Q: The target is the bacterial sulfur carrier protein ThiS: MKILLNNRSEFFDADCLTISEIMESKSFKFRMLVVRLNDKLVKKEDYDTTPVKEGDDLKIIHLVSGG

The starting design is an antibody Fv: VH: EVQLLESGGGLEQPGGSLRLSCVVSGFFSNVETANWVRQAPGKGLEWVAIILLLINEEYHADSVKGRFTISRDDSKNTLFLQMNNLRAEDTAVYYCTTGAQLSEDPPKVFWGQGTLVTVSS VL: DIVMTQSPLSLPVSPGEPASISCRSTQSLLYDGYNYLDWYLQKPGQSPQLLIYLASNRDSGVPDRFSGSGSGTYFTLKISRVEAEDFGVYYCVQLHDFKSTFGQGTKLEIK

Predicted structure:
């Protein structure tokens, strides 16, 4: 599937992945994250169960101290 | 690499206004968050505001809420802090700071050199 | 708001001695297995520089004499042997929510 991830086109060799699976594939760890899927906030408790599919717009933002 | 340069500080009277600028050189498209942090002379660090650049959401410290506004101009790779209704307690060096996802995990943190704001009658 | 309290506020030390600085939060900073607490050093006349992120990880280029530890509401920064370049003001900062808060600072100064 092909999606927008942080405003960049990304290809994943799967028809559907959860937000958690995308995070693991991209090694998005070690920070508090803000996640929006198609402009809707996704809470952390829903990362394992929220599907991402072809053409979706996913934004995953890393929070850092002071910036 | 990312470099930050603050400007727009100066002397102002209580009730006055200033706009601070932070020009970001380097990989601006990799910057995910930006903050203003201030330090009064001889005092500690105080967070002022954050902007989440990818989703365009902004948050401000209670001490400046309603008076200060963080914003950006992507065409100029510039971040702003609009400061209205200035008070003597706003006197500080103001730092711009960013988190950028360059090619490493975790994201890199960058700080500018600061710009001095003095509010005095 | 999460309040960060540092102790001591001033720490006189001679070069070659160890140093220990503590930071306490009013709420747990532990979230999803990570402690959202960073340590900064501000040397005289300089901007703050990151030393430790997520309680225990040294930033790139930070000497291994610096170590961070702790979890939940209580955190410690240790310097195993203070060097001349280590003097300045140390801050802890929480990033458990969007509204970061700094500790008051600990001034590490020559005894």
């Amino acid at each position: 599937m092909k999606i927008l991830l942080n405003n960049r086109s990304e290809f994943f060799d799967a028809d559907c992945l959860t937000i958690s699976e995308i995070m693991e594939s991209k090694s998005f760890k070690f920070r508090m994250l803000v996640v929006r899927l198609n402009d809707k906030l996704v809470k952390k408790e829903d990362y394992d169960t929220t599907p991402v599919k072809e053409g979706d717009d996913l934004k995953i933002i890393h929070l850092v101290s002071g910036g | 690499e990312v470099q930050l340069l603050e400007s727009g500080g100066g002397l102002e009277q209580p009730g006055g206004s200033l706009r601070l600028s932070c020009v970001v050189s380097g990989f601006f498209s990799n910057v995910e968050t930006a903050n203003w942090v201030r330090q009064a002379p001889g005092k500690g660090l105080e967070w002022v505001a954050i902007i989440l650049l990818l989703i365009n959401e902004e948050y401000h410290a209670d001490s400046v809420k309603g008076r200060f506004t963080i914003s950006r101009d992507d065409s100029k790779n510039t971040l702003f802090l609009q400061m209205n209704n200035l008070r003597a307690e706003d006197t500080a060096v103001y730092y711009c700071t960013t988190g950028a996802q360059l090619s490493e995990d975790p994201p890199k943190v960058f700080w500018g050199q600061g710009t001095l704001v003095t509010v005095s009658s | 708001d999460i309040v960060m309290t540092q102790s001591p506020l001033s720490l006189p030390v001679s070069p070659g001695e160890p140093a220990s600085i503590s930071c306490r939060s009013t709420q747990s900073l532990l979230y999803d297995g990570y402690n959202y607490l960073d340590w900064y050093l501000q040397k005289p006349g300089q901007s703050p520089q990151l030393l430790i992120y997520l309680a225990s990880n040294r930033d790139s280029g930070v000497p291994d004499r610096f170590s961070g530890s702790g979890s939940g509401t209580y955190f410690t920064l240790k310097i195993s042997r203070v060097e001349a370049e280590d003097f300045g003001v140390y801050y802890c900062v929480q990033l458990h929510d969007f509204k970061s808060t700094f500790g008051q600072g600990t001034k590490l100064e020559i005894k």

Where do they meet?

A: The site spans the target's strand residues V34, R36 and K59 to H62, the loop around R31 and M32, and the tail from L63 to G67. Numbering runs sequentially along each chain. Nothing here has been made or measured; all structures and binding effects are predictions.

Q: What does heavy-chain I55E + T98Y with light-chain D38N do?

A: I55 rests against the target's R36, K59 and I61, T98 grazes G67, and D38 hydrogen-bonds to S65. Predicted binding is much weaker, with no reliable pose. Burying a charge against I61 or altering the S65 bond could be responsible.

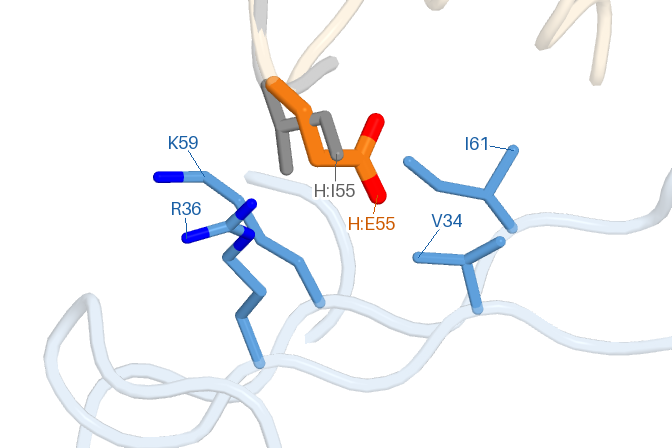
Heavy-chain I55E is overlaid on the earlier pose near V34, R36, K59 and I61, with the old side chain gray, the new orange and the target blue. In every panel, a dashed line is a polar contact in that particular model; the text counts only contacts that most of the models share.

Q: And heavy-chain L52I + L54Y?

A: L52 brushes the target's L63, while L54 lies against N6 and I61. The variant underperforms in silico and cannot be placed confidently. Tyrosine may be too bulky there, though the edits are not separated.

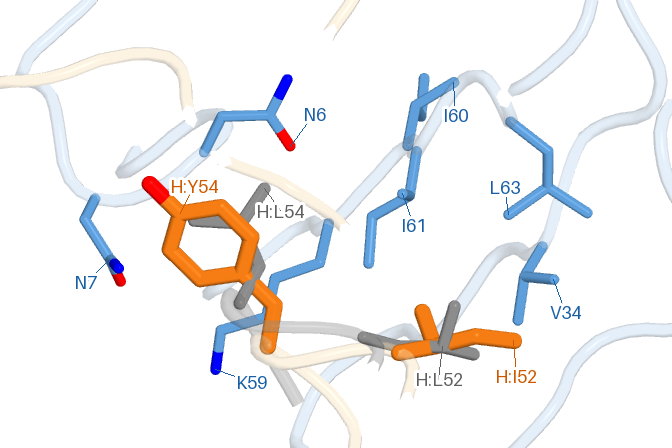
Heavy-chain L52I + L54Y is shown near the target's N6, I61 and L63.

Q: What about light-chain Y36W + H96L?

A: Y36 touches the target's M32 and hydrogen-bonds to its backbone; H96 hardly reaches M32. Predicted binding is weaker, and the pose is uncertain. Tryptophan might crowd M32.

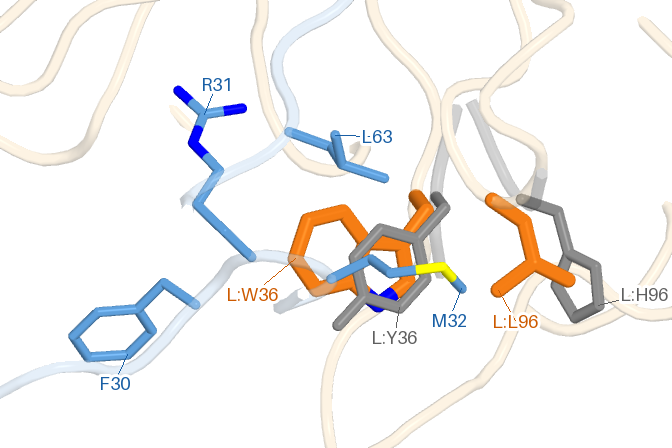
Light-chain Y36W + H96L is overlaid on the earlier pose near the target's M32.

Q: How does heavy-chain T33Q + T98Y with light-chain Y34L fare?

A: T33 hydrogen-bonds to the target's G67 backbone, T98 grazes G67, and Y34 contacts F30. Predicted binding is about unchanged, so the starting sequence remains the working design. In a shifted pose, Q33 adds a bond to V64's backbone and L34 reaches K29, but heavy-chain E32 loses its bonds to H62. Gains and losses probably cancel.

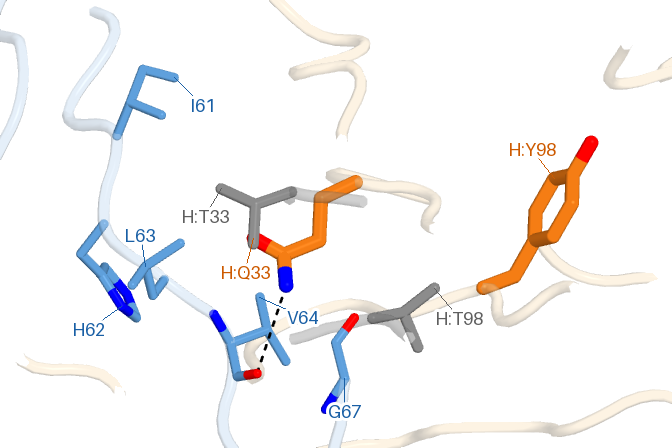
Heavy-chain T33Q + T98Y is shown near the target's V64 and G67.

Q: What happens with heavy-chain I55W and light-chain L95I?

A: I55 meets the target's R36, K59 and I61, and L95 meets V64 and S65. The pair outperforms the working design in silico and is carried forward. The pose shifts, W55 additionally covers V34 and I60, and I95 trades V64 for L63. The broad indole plausibly suits this surface of hydrophobic residues and long basic side chains.

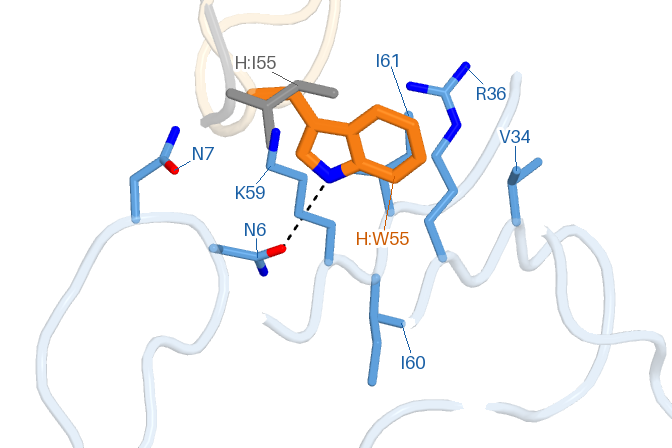
Heavy-chain I55W is shown near V34, R36 and K59 to I61, with the old binder overlaid on the new pose.

Q: And heavy-chain P106D + P107I with light-chain D59E?

A: Of these, only P107 now has a steady contact, with the target's V64. Predicted binding is stronger, and all three edits stay. I107 reaches M32 as well, and heavy-chain W55 gains hydrogen bonds to N7 and I60. D106 and E59 make no lasting contact, so added hydrophobic packing or a reshaped loop may explain it.

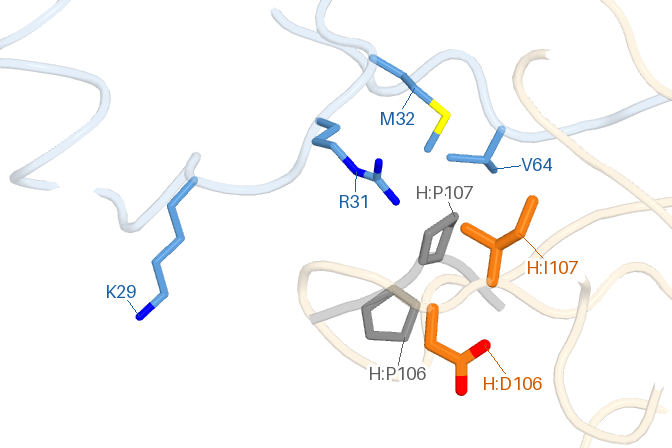
Heavy-chain P106D + P107I is shown near the target's M32 and V64.

Q: What about heavy-chain W55I + E104D with light-chain Y34N?

A: W55 spans the target's strands and hydrogen-bonds to N6, N7 and I60; E104 skims F30 and R31, and Y34 contacts R31. The variant underperforms badly in silico, leaving no dependable pose. Losing the indole is the likeliest cause.

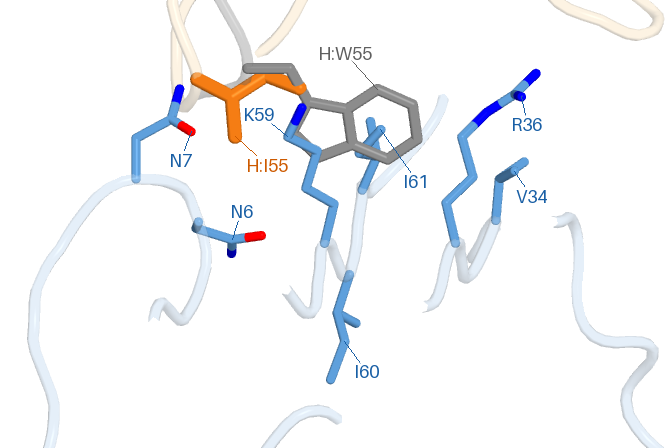
Heavy-chain W55I is shown near the target's N6, N7 and I61.

Q: And heavy-chain L52P + W55L?

A: Both old residues lean on the target's I61, W55 as part of its wider patch. Predicted binding is far weaker, and the pose is unresolved. Leucine covers less than tryptophan, and proline may distort the backbone.

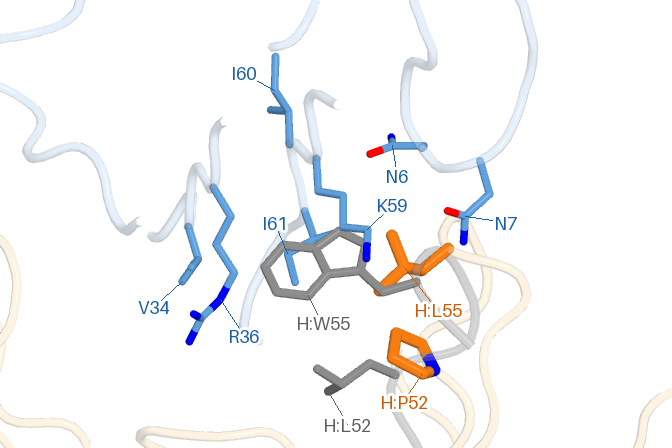
Heavy-chain L52P + W55L is shown near the target's V34, R36 and I61.

Q: How about heavy-chain E32Q + W55I + E104D?

A: E32 hydrogen-bonds to the target's H62, W55 covers the strands, and E104 skims F30 and R31. This underperforms by a wide margin in silico, without a trustworthy pose. Removing W55 is again suspect, though E32Q may contribute.

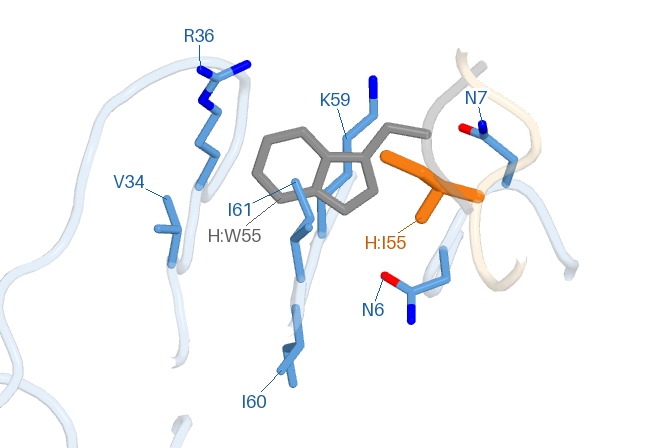
Heavy-chain W55I is shown near the target's R36, K59 and I61.

Q: What does heavy-chain W55I with light-chain I95L do?

A: It reverses an earlier pair, replacing W55 on the target's strands and I95 against S65. Predicted binding is much weaker, and no clear pose emerges. Every variant that removes W55 has fared this way, suggesting the working design depends on it.

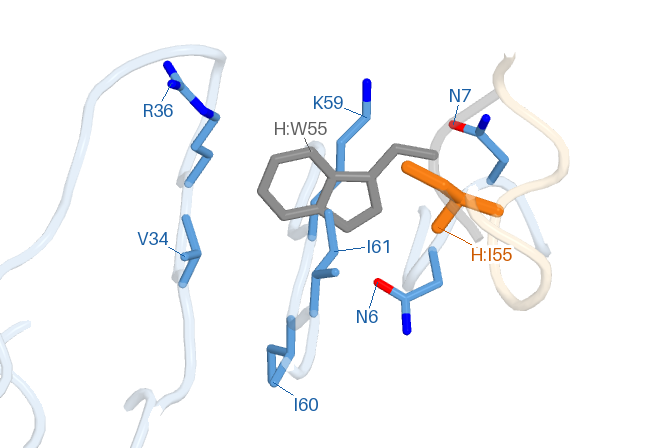
Heavy-chain W55I is shown near the target's V34, I60 and I61.

Q: And heavy-chain E32H + T98S with light-chain Y31K?

A: E32 bonds to both the backbone and side chain of the target's H62, T98 brushes S65, and Y31 contacts L41. The variant underperforms sharply in silico. H32 keeps only the backbone bond, S98 and K31 lack steady contacts, and heavy-chain W55 loses its I60 bond. Lysine may also be unwelcome near the target's K43 and K44.

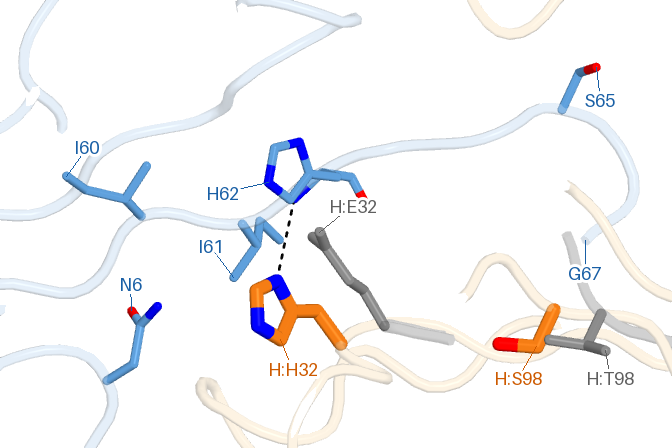
Heavy-chain E32H + T98S is shown near the target's H62 and S65.

Q: What about light-chain Y36T + Y53W?

A: Y36 lies against the target's M32 and L63, while Y53, in the framework, just reaches R31. Predicted binding is stronger, and this becomes the working design. T36 retains M32, W53 settles against R31, and light-chain Y31 gains M32. A large ring suits arginine, and threonine may free up room, but neither edit is isolated.

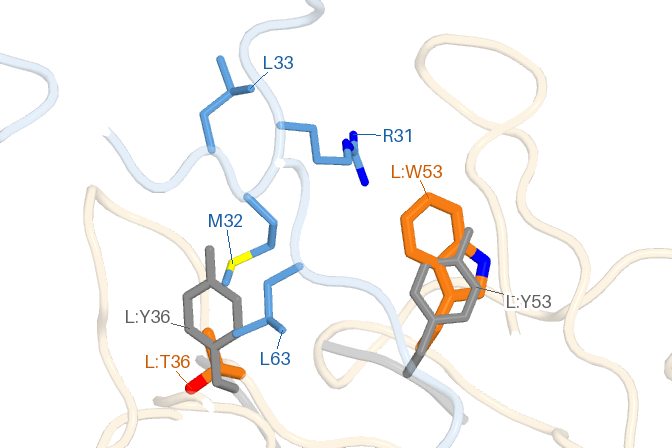
Light-chain Y36T + Y53W is shown near the target's R31, M32 and L63.

Q: How does heavy-chain E57W + T97Q fare?

A: E57 forms salt bridges with the target's R36 and K59, and T97 hydrogen-bonds to G66's backbone. Predicted binding is far weaker, with no convincing pose. Tryptophan cannot replace the charge pairing, and glutamine may crowd the tail.

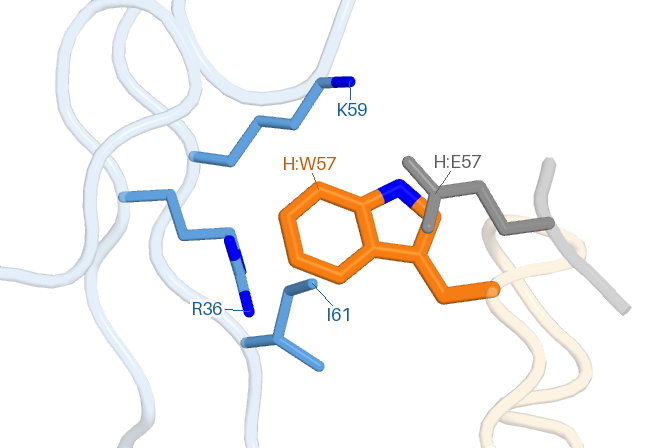
Heavy-chain E57W is shown near the target's R36, K59 and I61.

Q: And heavy-chain E32Y + S103W + E104D?

A: E32 bonds to the target's H62, S103 has no steady partner, and E104's backbone bonds to R31. The variant underperforms in silico. Y32 touches H62 and V64 without hydrogen bonds, W103 finds no partner, and D104 only grazes F30. Heavy-chain W55 also loses its hydrogen bonds, so depleted polar contacts probably explain the drop.

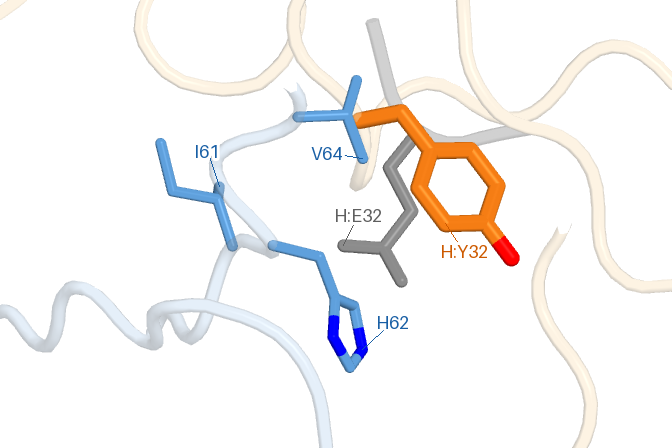
Heavy-chain E32Y is shown near the target's I61, H62 and V64.

Q: What happens with heavy-chain L54M + T98S?

A: L54 contacts the target's N6, and T98 brushes G66. The variant performs about level in silico and is not kept. M54 retains N6 and bonds to N7 through its backbone, while heavy-chain W55 loses its I60 bond, perhaps an even trade.

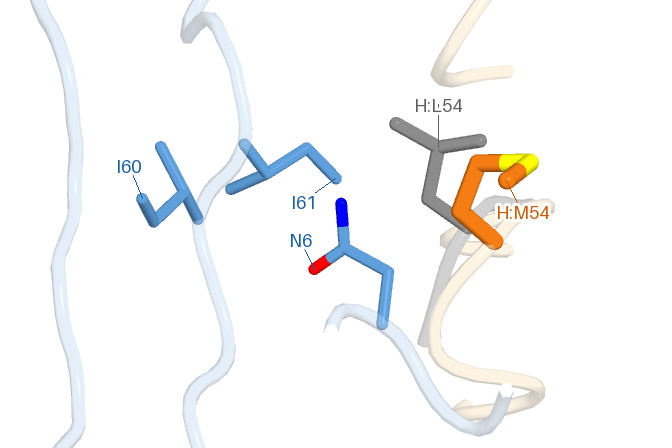
Heavy-chain L54M is shown near the target's N6, I60 and I61.

Q: What about light-chain Y34L + V93Y + D97L?

A: Y34 rests on the target's R31 and M32, V93 has no steady contact, and D97 grazes L63. The variant outperforms the working design in silico and replaces it. L34 keeps both contacts, Y93 brushes S65, and L97 meets V34. Exchanging a charge for leucine beside hydrophobic residues is a plausible, unisolated reason.

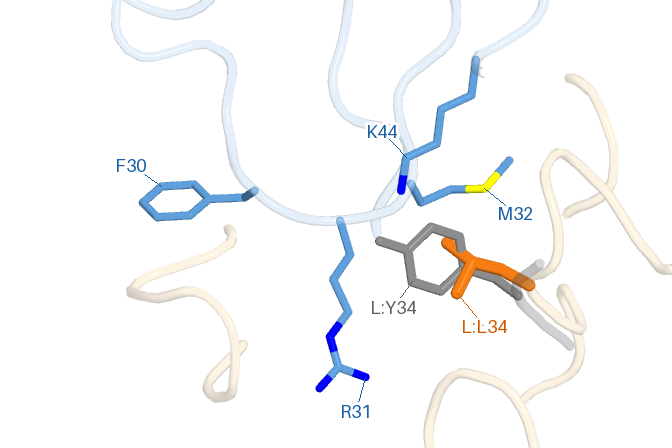
Light-chain Y34L is shown near the target's F30, R31, M32 and K44.

Q: And heavy-chain T98E with light-chain L54D + I95L?

A: T98 shares a backbone hydrogen bond with the target's G66, L54 lies against R31, and I95 contacts V64 and S65. Predicted binding is weaker, so the working design stands. E98 loses the bond, D54 makes only glancing contact, and L95 trades S65 for L63. Aspartate forms no salt bridge, suggesting this spot beside R31 prefers packing.

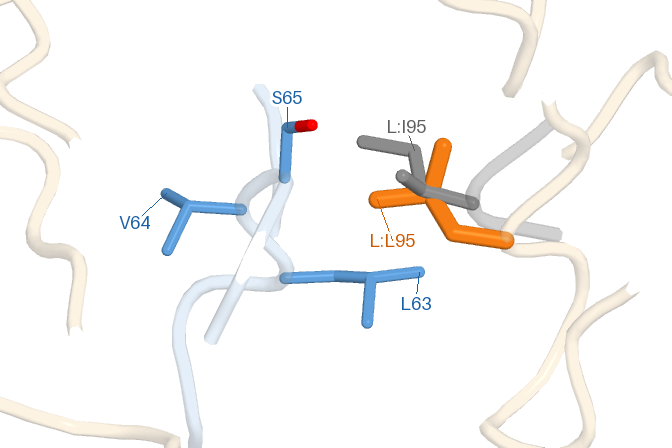
Light-chain I95L is shown near the target's L63, V64 and S65.

Q: Which design is best overall?

A: It carries heavy-chain I55W + P106D + P107I and light-chain Y34L + Y36T + Y53W + D59E + V93Y + L95I + D97L. Predicted binding is far stronger than at the start, with a confidently modelled interface.

Its sequence is: VH: EVQLLESGGGLEQPGGSLRLSCVVSGFFSNVETANWVRQAPGKGLEWVAIILLLWNEEYHADSVKGRFTISRDDSKNTLFLQMNNLRAEDTAVYYCTTGAQLSEDDIKVFWGQGTLVTVSS VL: DIVMTQSPLSLPVSPGEPASISCRSTQSLLYDGLNTLDWYLQKPGQSPQLLIWLASNRESGVPDRFSGSGSGTYFTLKISRVEAEDFGVYYCYQIHLFKSTFGQGTKLEIK

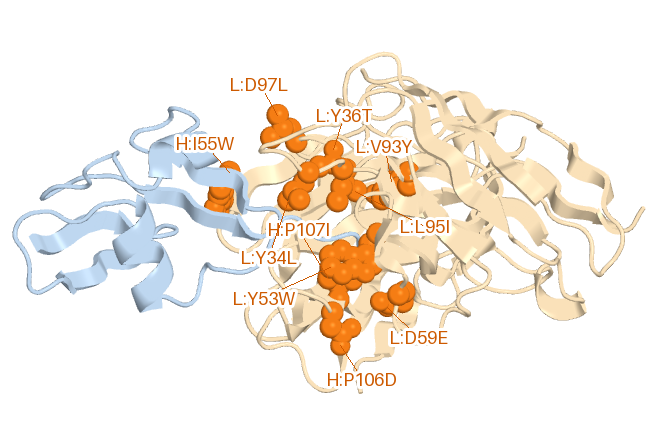
The final complex shows the target in pale blue, the binder in pale orange and the changed side chains as orange spheres.

Q: What does this target want from a binder?

A: The predictions favor tryptophan at heavy-chain 55, covering the target's V34, R36 and K59 to I61, with glutamates at heavy-chain 57 for R36 and K59 and at heavy-chain 32 for H62. The tail suits compact polar partners: heavy-chain N35, T97 and T98 at G66, and light-chain D38 at S65. Light-chain W53, L34 and L54 supply packing around R31, while light-chain I95, L97 and F98 provide hydrophobic cover for V64, V34 and L63.

Although the edits come in groups, the predictions argue against shrinking heavy-chain W55, replacing either glutamate, putting a larger ring at light-chain 36, or introducing charge at light-chain 31 or 54.